# Tuning an antibody against interleukin-27 receptor subunit alpha

The target is a fibronectin type-III domain of human interleukin-27 receptor subunit alpha.

Target sequence: APRSVAVSSIAGSTELLVTWQPGPGEPLEHVVDWARDGDPLEKLNWVRLPPGNLSALLPGNFTVGVPYRITVTAVSASGLASASSVWGFREELAPL

Starting antibody Fv, numbered sequentially along each chain: VH: QVQLVQSGAEVKKPGSSVKVSCKASGGTLDYYSISWVRQAPGQGLEYLGEVTPFYGYENYNKKFKGRVTITADKSTSTAYMELSSLRSEDTAVYYCARQRIVDYDGGGYDDYWGQGTMVTVSS VL: DVVMTQSPLSLPVTLGQPASISCRSSQSLLHRVEFNNINWFQQRPGQSPRRLIYKLSIRASGVPDRFSGSGSGTDFTLKISRVEAEDVGVYYCMQQFFRPRTFGQGTKLEIK

Predicted complex (target, then binder):
């Protein structure tokens, strides 16, 4: 499973940055999905990253202070998957 | 309003290559995935592959064994599909499609399709 | 590859009557992202395909509310509550998570 999943706010941006470390094994593709706490599965968004990518800038207009459930899933060539999830929040950061 | 305009029909000999263009007017490629789908005469739809330039992601249907290359030029808002080592069974209409990588506010993927490009492979 | 099997392949319908098209996947799509990635496309005669339904049940912009999508696991359905003349065409289901993306073989809807 992906390890050390972390979510960061970016000053001057409504987007979130997600970073992680790979689990054991060969480099895999990763899928990052997210939704607001309590949203139905239809509202789940996701992006797919190439093997070896360990970060994703999530496109979106994230609402400050709203909890998002963010899941990073490692997907093997055979379709076997393992996942790690965290809660993430957008913070309003002053631009520098 | 976005329009996807594809290059014109082509007639090719077996063993050659074809490169079809797909220009998105009135739009950008940022935050979009570009995919290619073909349809042989009287047949259904078959997926060739996709690129998502924002993430450097590309994926190709392994059925084509590396004969397909999909690229995108952000400066001209134009995507390309090149199919090499053409065979008669590659005769088909080739479609490009642009799709947002996420669904903002339930508005959908902002899905646009080109008009299709007929590629005929004959000896 | 995940095989998507549609039924029926030919669907003659009287105007104003309901229509139902079935799609079955060769592999369960119960993974959290997998079942959200069932799509339905319409291809009218002589036209490019267009997306009708995405994420299992969400209608694309401009699609009339007479179209609905549902399902789970391996079984998915597109319903048209009251068929209109403009609905003539071929309908395809498509799964978007497993690579490659795969389409069903198509269902030709005709007015009888």
């Amino acid at each position: 499973a992906p390890r050390s999943v972390a979510v960061s706010s970016i000053a001057g941006s409504t987007e979130l940055l997600v970073t992680w470390q790979p689990g054991p094994g060969e480099p895999l593709e990763h899928v990052v999905d997210w939704a607001r706490d309590g949203d139905p599965l239809e509202k789940l968004n996701w992006v797919r990253l190439p093997p070896g990518n360990l970060s994703a800038l999530l496109p979106g207009n994230f609402t400050v202070g709203v909890p998002y459930r963010i899941t990073v899933t490692a997907v093997s060539a055979s379709g076997l998957a393992s996942a790690s999830s965290v809660w993430g929040f957008r913070e309003e950061l002053a631009p520098l | 309003q976005v329009q996807l305009v594809q290059s014109g029909a082509e007639v090719k000999k077996p063993g050659s290559s074809v490169k079809v263009s797909c220009k998105a007017s009135g739009g950008t490629l940022d935050y979009y995935s570009i995919s290619w789908v073909r349809q042989a005469p009287g047949q259904g739809l078959e997926y060739l592959g996709e690129v998502t330039p924002f993430y450097g992601y590309e994926n190709y249907n392994k059925k084509f064994k590396g004969r397909v290359t999909i690229t995108a030029d952000k400066s001209t808002s134009t995507a390309y599909m090149e199919l090499s080592s053409l065979r008669s069974e590659d005769t088909a209409v080739y479609y490009c499609a642009r799709q947002r990588i996420v669904d903002y506010d339930g508005g959908g993927y902002d899905d646009y399709w080109g008009q299709g490009t007929m590629v005929t492979v004959s000896s | 590859d995940v095989v998507m099997t549609q039924s029926p392949l030919s669907l003659p319908v009287t105007l104003g009557q309901p229509a139902s098209i079935s799609c079955r996947s060769s592999q369960s799509l119960l993974h959290r992202v997998e079942f959200n990635n069932i799509n339905w496309f319409q291809q009218r005669p002589g036209q490019s395909p267009r997306r009708l339904i995405y994420k299992l049940s969400i209608r694309a912009s401009g699609v009339p509310d007479r179209f609905s999508g549902s399902g789970s696991g391996t079984d998915f359905t597109l319903k048209i509550s009251r068929v209109e003349a403009e609905d003539v065409g071929v309908y395809y289901c498509m799964q978007q998570f497993f690579r490659p993306r795969t389409f069903g073989q198509g269902t030709k809807l005709e007015i009888k």

Every structure here, and every verdict on binding, is computed rather than measured.

## The rim of the interface

Trial 1: What does heavy Y57->T + light I58->K do?

Prediction: The pair ranks far worse than the starting design, which remains the baseline, the best design so far. Heavy Y57 normally lies against target R48 and P50, and light I58 against target E42. The variant has no reliable bound model, so neither the lost ring nor the added charge can be singled out.

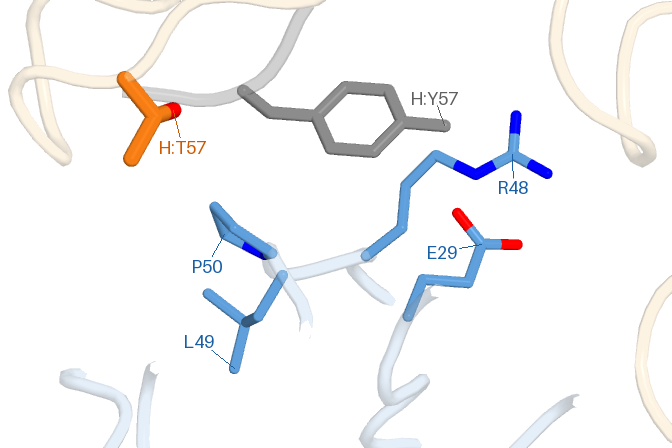
Heavy Y57->T near target E29, R48, L49 and P50, with the old side chain gray, the new one orange and target residues blue. Each close-up shows one of several predicted models, with close polar atoms joined by dashes; the text goes by what most predictions agree on, which may be fewer bonds.

Trial 2: How does heavy Y31->I fare?

Prediction: Affinity is expected to hold, and the baseline stays. The tyrosine hydrogen-bonds to target E15 and rests on P59, whereas isoleucine makes no lasting contact. Other residues may compensate: heavy F54 reaches target P59, and heavy D105 forms a salt bridge with target K43.

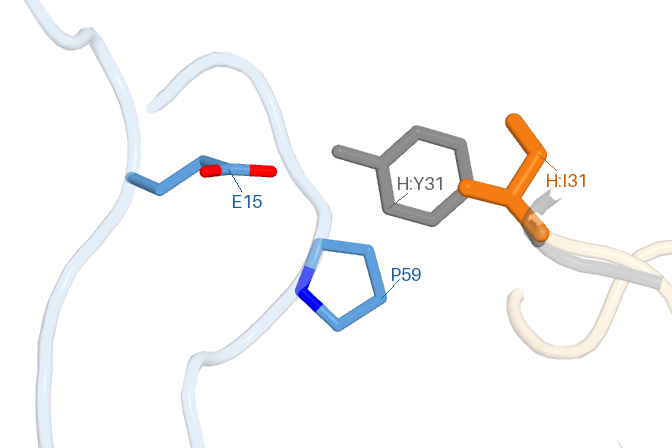
Heavy Y31->I beside target E15 and P59.

Trial 3: What about light F35->I?

Prediction: It ranks level with the baseline and is not kept. Isoleucine only grazes target L41, where phenylalanine packs, while light V33 and E34 pick up target L80. The ring appears dispensable.

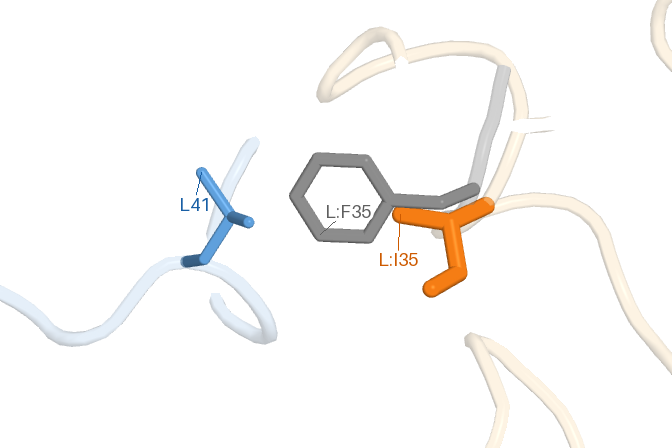
Light F35->I beside target L41.

## Heavy CDR loops and the target's short helix

Trial 4: What follows from heavy D103->Y?

Prediction: This mutation is expected to reduce affinity and is dropped. Either residue hydrogen-bonds to target N45 through its own backbone. Elsewhere, heavy I101 shifts from target P59 to V47, and light I58 leaves target E42. The bulky ring may disturb how the loop sits, though the contacts give no clear cause.

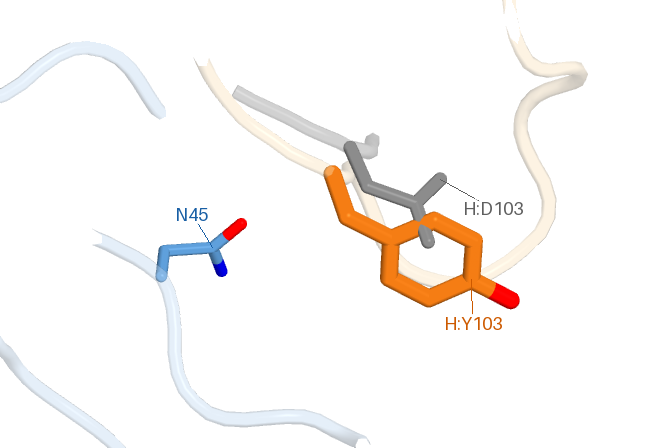
Heavy D103->Y next to target N45.

Trial 5: Where does heavy Y55->I + light F35->I land?

Prediction: It ranks far below the baseline, with no dependable bound structure. Since light F35->I is neutral alone, suspicion falls on the heavy mutation. Heavy Y55 nestles against target V47, L49 and A56 and hydrogen-bonds to the backbone of target L57. Isoleucine is hydrophobic too, but lacks both the broad ring and the hydroxyl.

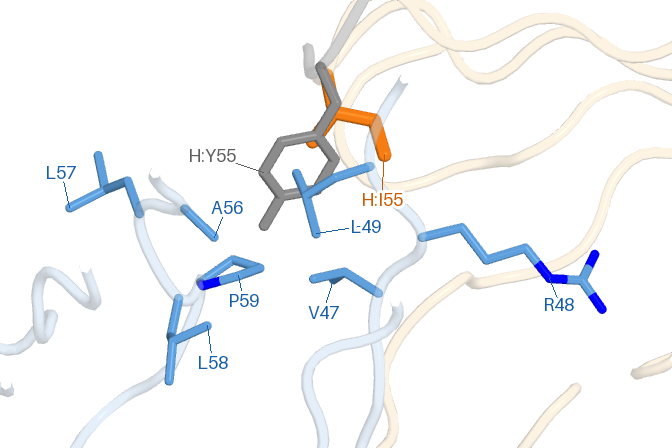
Heavy Y55->I among target residues including V47, L49, A56 and L57.

Trial 6: What happens with light F35->W + light I58->N + light Q96->I?

Prediction: A large loss of affinity is expected, so the baseline stands. Light F35 and I58 normally cover L41 and E42 on the target's helix, while light Q96 brushes target W46. The variant cannot be placed on the target with confidence, leaving the cause open.

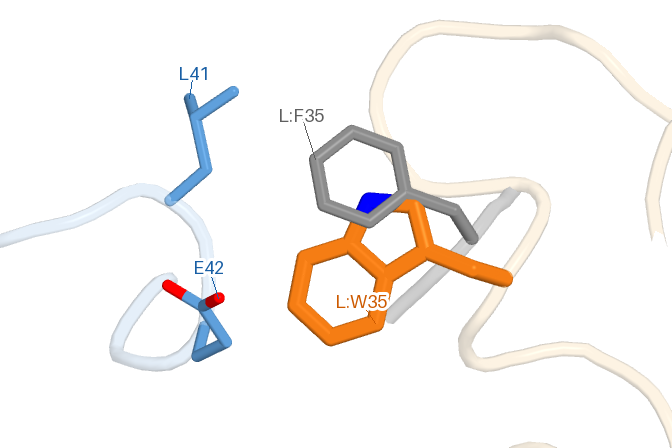
Light F35->W beside target L41 and E42.

Trial 7: How does light S57->H compare?

Prediction: The ranking is essentially unchanged, and serine stays. Both side chains merely skim target E42, which suggests there is room here but little to grip.

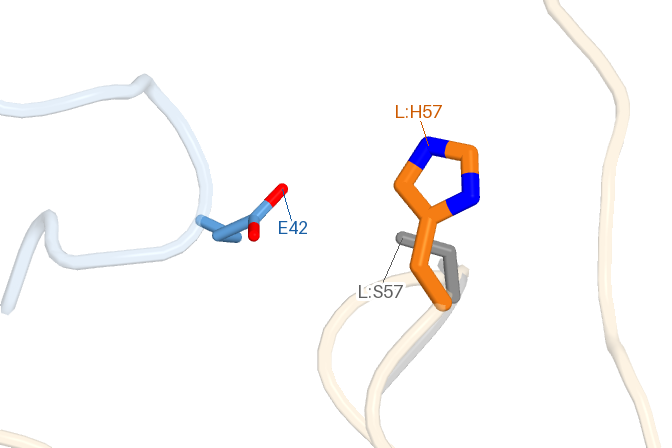
Light S57->H near target E42.

## The strand from target N45 to R48

Trial 8: What comes of heavy D103->Y + light H31->D + light N37->A?

Prediction: The trio ranks far worse and is discarded. In the baseline, the heavy D103 backbone bonds to target N45, light N37 packs against and hydrogen-bonds to target W46, and light H31 has no stable partner. No trustworthy pose shows what replaces this. Heavy D103->Y is unfavorable alone, but the others' share is unknown.

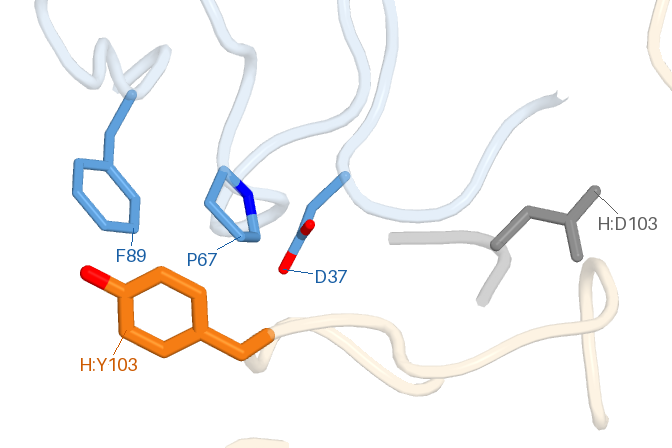
Heavy D103->Y with target D37, P67 and F89, the old binder overlaid on the new pose.

Trial 9: What is the effect of heavy V102->G + light V33->I + light R101->Y?

Prediction: Affinity is expected to fall, and none is kept. Heavy V102 fits against target W34, N45 and P59, whereas glycine scarcely reaches N45. Light residue 33 trades target D33 and W46 for T73, and light Y101 gains a hydrogen bond to target R48. The lost packing plausibly outweighs that gain.

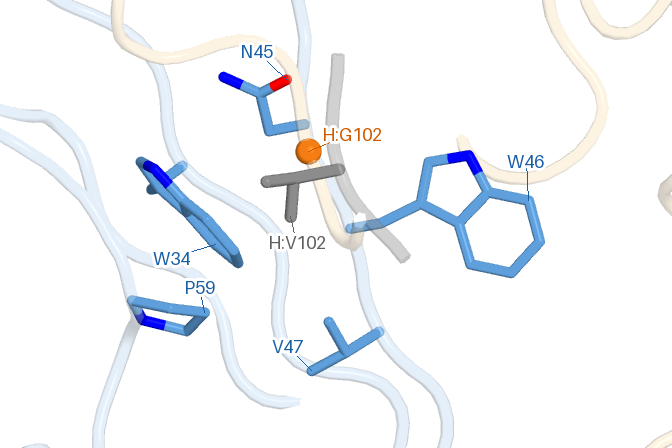
Heavy V102->G with target W34, N45, W46, V47 and P59.

Trial 10: And heavy F54->V + heavy V102->I + light I58->N?

Prediction: This set ranks worse, leaving the baseline in place. Heavy I102 preserves valine's contacts, and light N58 adds a hydrogen bond to the backbone of target E42. However, heavy V54 loses the hold that phenylalanine has on target L57, and light R32 loses its salt bridge to target D33. Either loss could contribute.

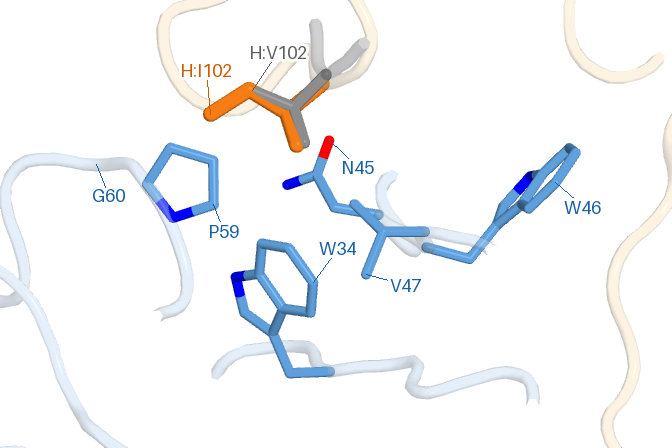
Heavy V102->I among target residues including W34, N45 and P59.

## The light chain around target L41 and W46

Trial 11: What does light V33->L + light N36->S + light Q96->E bring?

Prediction: The combination is expected to enhance affinity and becomes the baseline. Light L33 keeps the packing against target D33 and W46. Light S36 gives up asparagine's hydrogen bond to the backbone of target L41. Where glutamine only brushes target W46, light E96 packs against it, and its backbone bonds to target R48. A closer fit along this strand may explain the gain, but the mutations are not tested separately.

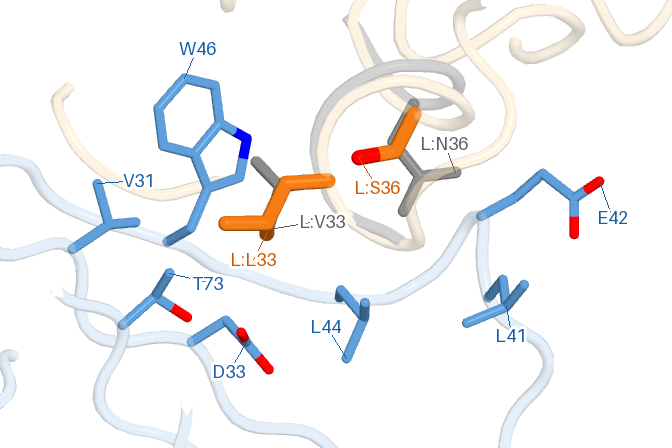
Light V33->L + light N36->S among target residues including D33, L41 and W46.

Trial 12: How does light E34->V + light N37->A + light F98->L rank?

Prediction: About even with the new baseline, so it is not adopted. Light residue 34 has no steady contact in either form, and light residue 37 only grazes target W46 before and after. Light L98 loosens the contact with target G79. Gains and losses elsewhere may cancel, as light K55 picks up target W46 while light L33 releases it.

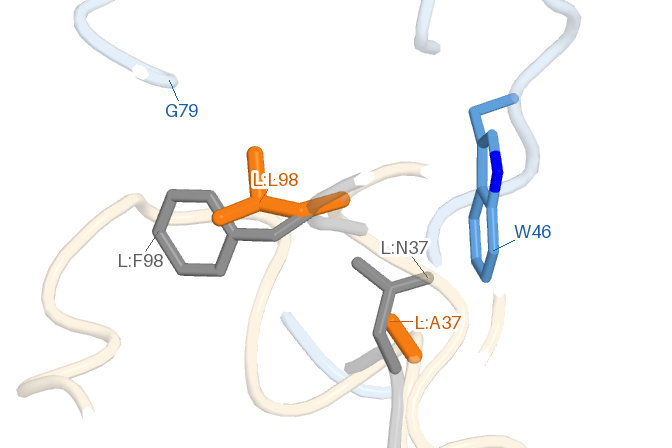
Light F98->L + light N37->A with target W46 and G79.

Trial 13: What about heavy S33->T + light F35->L?

Prediction: The pair ranks better, and both mutations join the baseline. Heavy residue 33 has no lasting target contact either way, and light L35 retreats from target L41 and E42. Meanwhile light K55 settles against target E42 and W46, and light R99 swaps a salt bridge to target E29 for packing against R48. The benefit may be indirect, since the mutated residues' own contacts do not explain it.

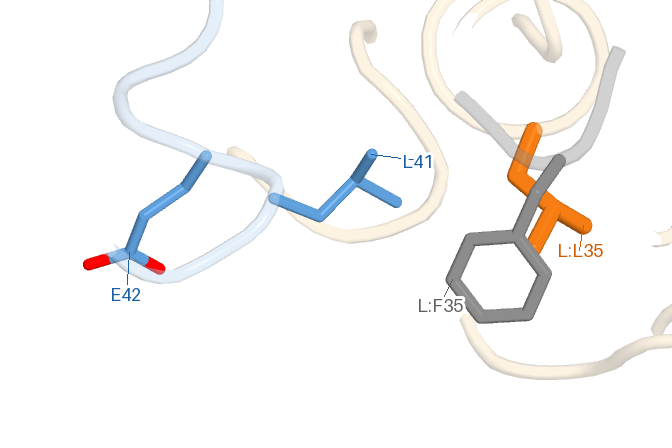
Light F35->L beside target L41 and E42.

## CDR-L2 and the target backbone

Trial 14: What results from heavy D103->N + light K55->R?

Prediction: Expected affinity is preserved, and the baseline is retained. Light K55 hydrogen-bonds to the backbone of target E42 and L44, and arginine extends that network to L41. Heavy N103 makes a backbone bond to target N45, which aspartate hardly touches in this baseline. Lost heavy-chain packing against target A56, L57 and P59 may offset these additions.

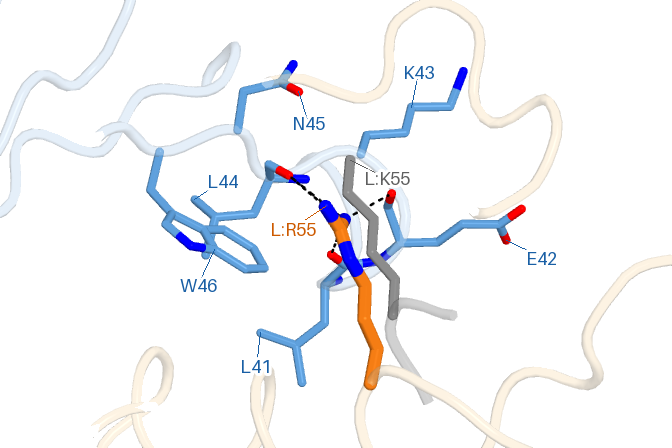
Light K55->R along target L41 through W46.

Trial 15: How does light K55->W + light I58->H fare?

Prediction: It is expected to reduce affinity sharply and is set aside. Light H58 still contacts target E42. Tryptophan lies against target E42 and L44 but loses lysine's hydrogen bonds, and light L33 slips off target V31 and D33. This stretch of backbone probably prefers a flexible, positively charged donor, although histidine may share the blame.

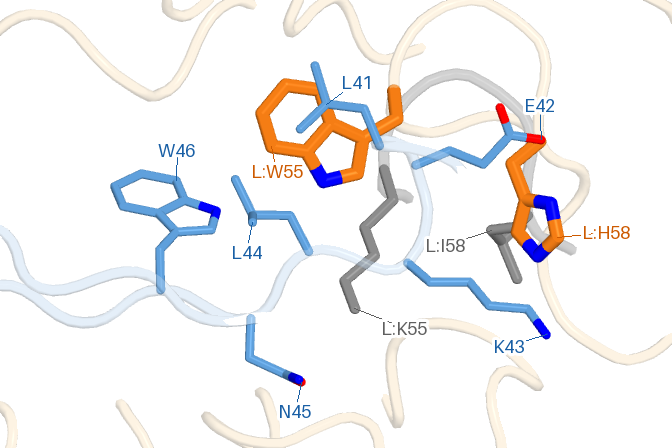
Light K55->W + light I58->H along target L41 through W46.

## Hydrophobic patches on the target's strands

Trial 16: Where does heavy Y55->I + light R32->I + light L56->I stand?

Prediction: It ranks far worse, yields no convincing pose and is dropped. Besides removing the heavy Y55 ring from its hydrophobic patch, it replaces light R32, which forms a salt bridge with target D33, hydrogen-bonds to T71 and leans on L44. Isoleucine cannot supply those polar interactions. Light L56, which rests on target L41, changes shape as well.

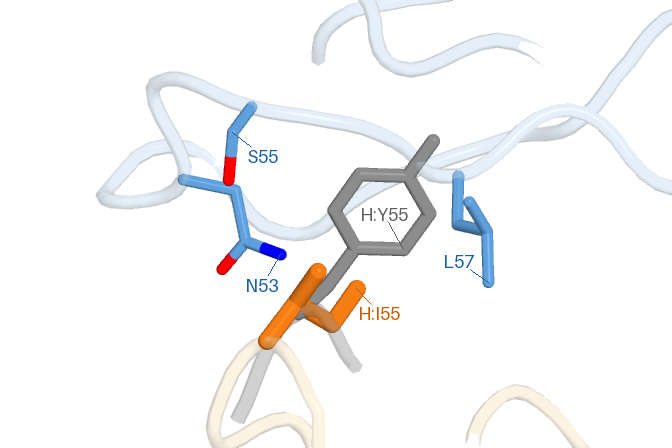
Heavy Y55->I with target N53, S55 and L57, the old binder overlaid on the new pose.

Trial 17: What does heavy Y109->F do?

Prediction: It probably ranks worse, so tyrosine stays. Phenylalanine packs against target W46, which tyrosine only skims, so the contacts do not account for the likely decline.

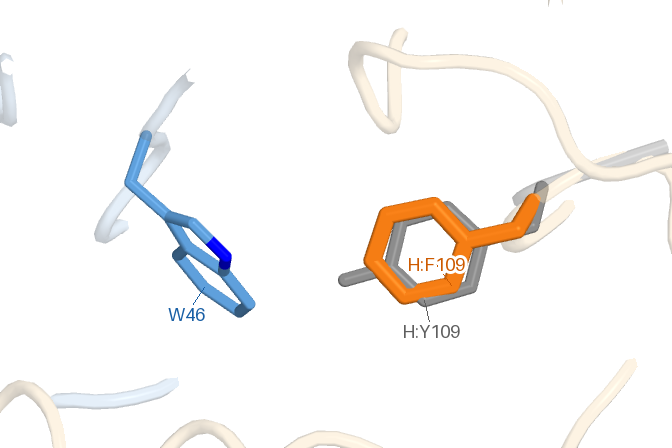
Heavy Y109->F beside target W46.

Trial 18: What happens with light N37->A alone?

Prediction: This mutation is expected to enhance affinity and is carried forward. In this baseline, asparagine packs against target W46 without a hydrogen bond, while alanine makes only glancing contact. Removing a poorly satisfied polar group might ease the fit. Any such benefit seems to depend on context, since the same mutation appears in the far worse trial 8 and the neutral trial 12.

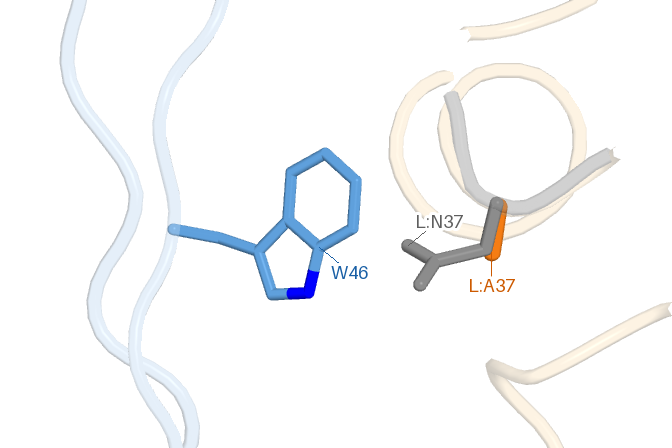
Light N37->A beside target W46.

## The whole interface

The best design carries heavy S33->T + light V33->L + light F35->L + light N36->S + light N37->A + light Q96->E. It ranks far better than the start, and its interface is modelled with confidence.

Final sequence: VH: QVQLVQSGAEVKKPGSSVKVSCKASGGTLDYYTISWVRQAPGQGLEYLGEVTPFYGYENYNKKFKGRVTITADKSTSTAYMELSSLRSEDTAVYYCARQRIVDYDGGGYDDYWGQGTMVTVSS VL: DVVMTQSPLSLPVTLGQPASISCRSSQSLLHRLELSAINWFQQRPGQSPRRLIYKLSIRASGVPDRFSGSGSGTDFTLKISRVEAEDVGVYYCMQEFFRPRTFGQGTKLEIK

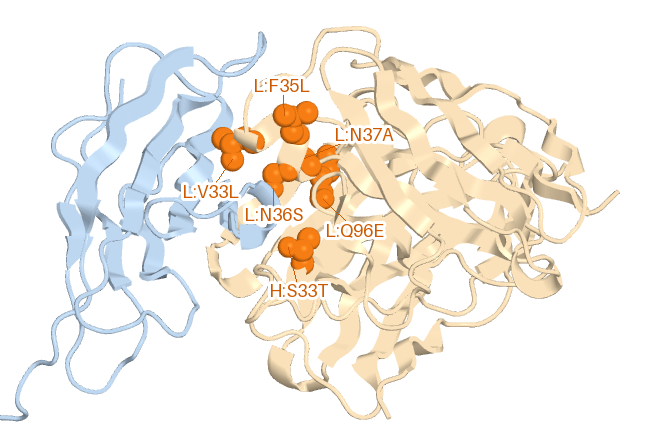
The final complex, with the target pale blue, the binder pale orange and side chains that differ from the start as orange spheres.

On the heavy chain, the predictions favor aromatic and hydrophobic side chains. The clearest case is heavy Y55, which covers target V47, L49 and A56 while bonding to the L57 backbone. With less direct evidence, they also support rings at heavy F54 and Y57, facing target L57 and the R48 to P50 stretch. Heavy V102 supplies a branched hydrophobic side chain between target W34, N45 and P59, with heavy I101 and Y104 adding cover over target P59.

On the light chain, they favor well-placed positive charges: light R32 opposite target D33, and lysine or arginine at light 55 facing the backbone of target E42 and L44. Around target L41 and W46, the preferred set is leucine at light 33 and 35, small residues at light 36 and 37, and glutamate at light 96. Of these, only the alanine at light 37 shows a benefit in isolation.

The predictions argue against isoleucine at heavy 55, tyrosine at heavy 103 and probably phenylalanine at heavy 109. Glycine at heavy 102, tryptophan at light 55 and replacements for light I58 also deserve caution, though they appear only in combinations. Extra contacts do not reliably improve the ranking, so the favored approach is to keep the aromatic and charged anchors and adjust the fit around them.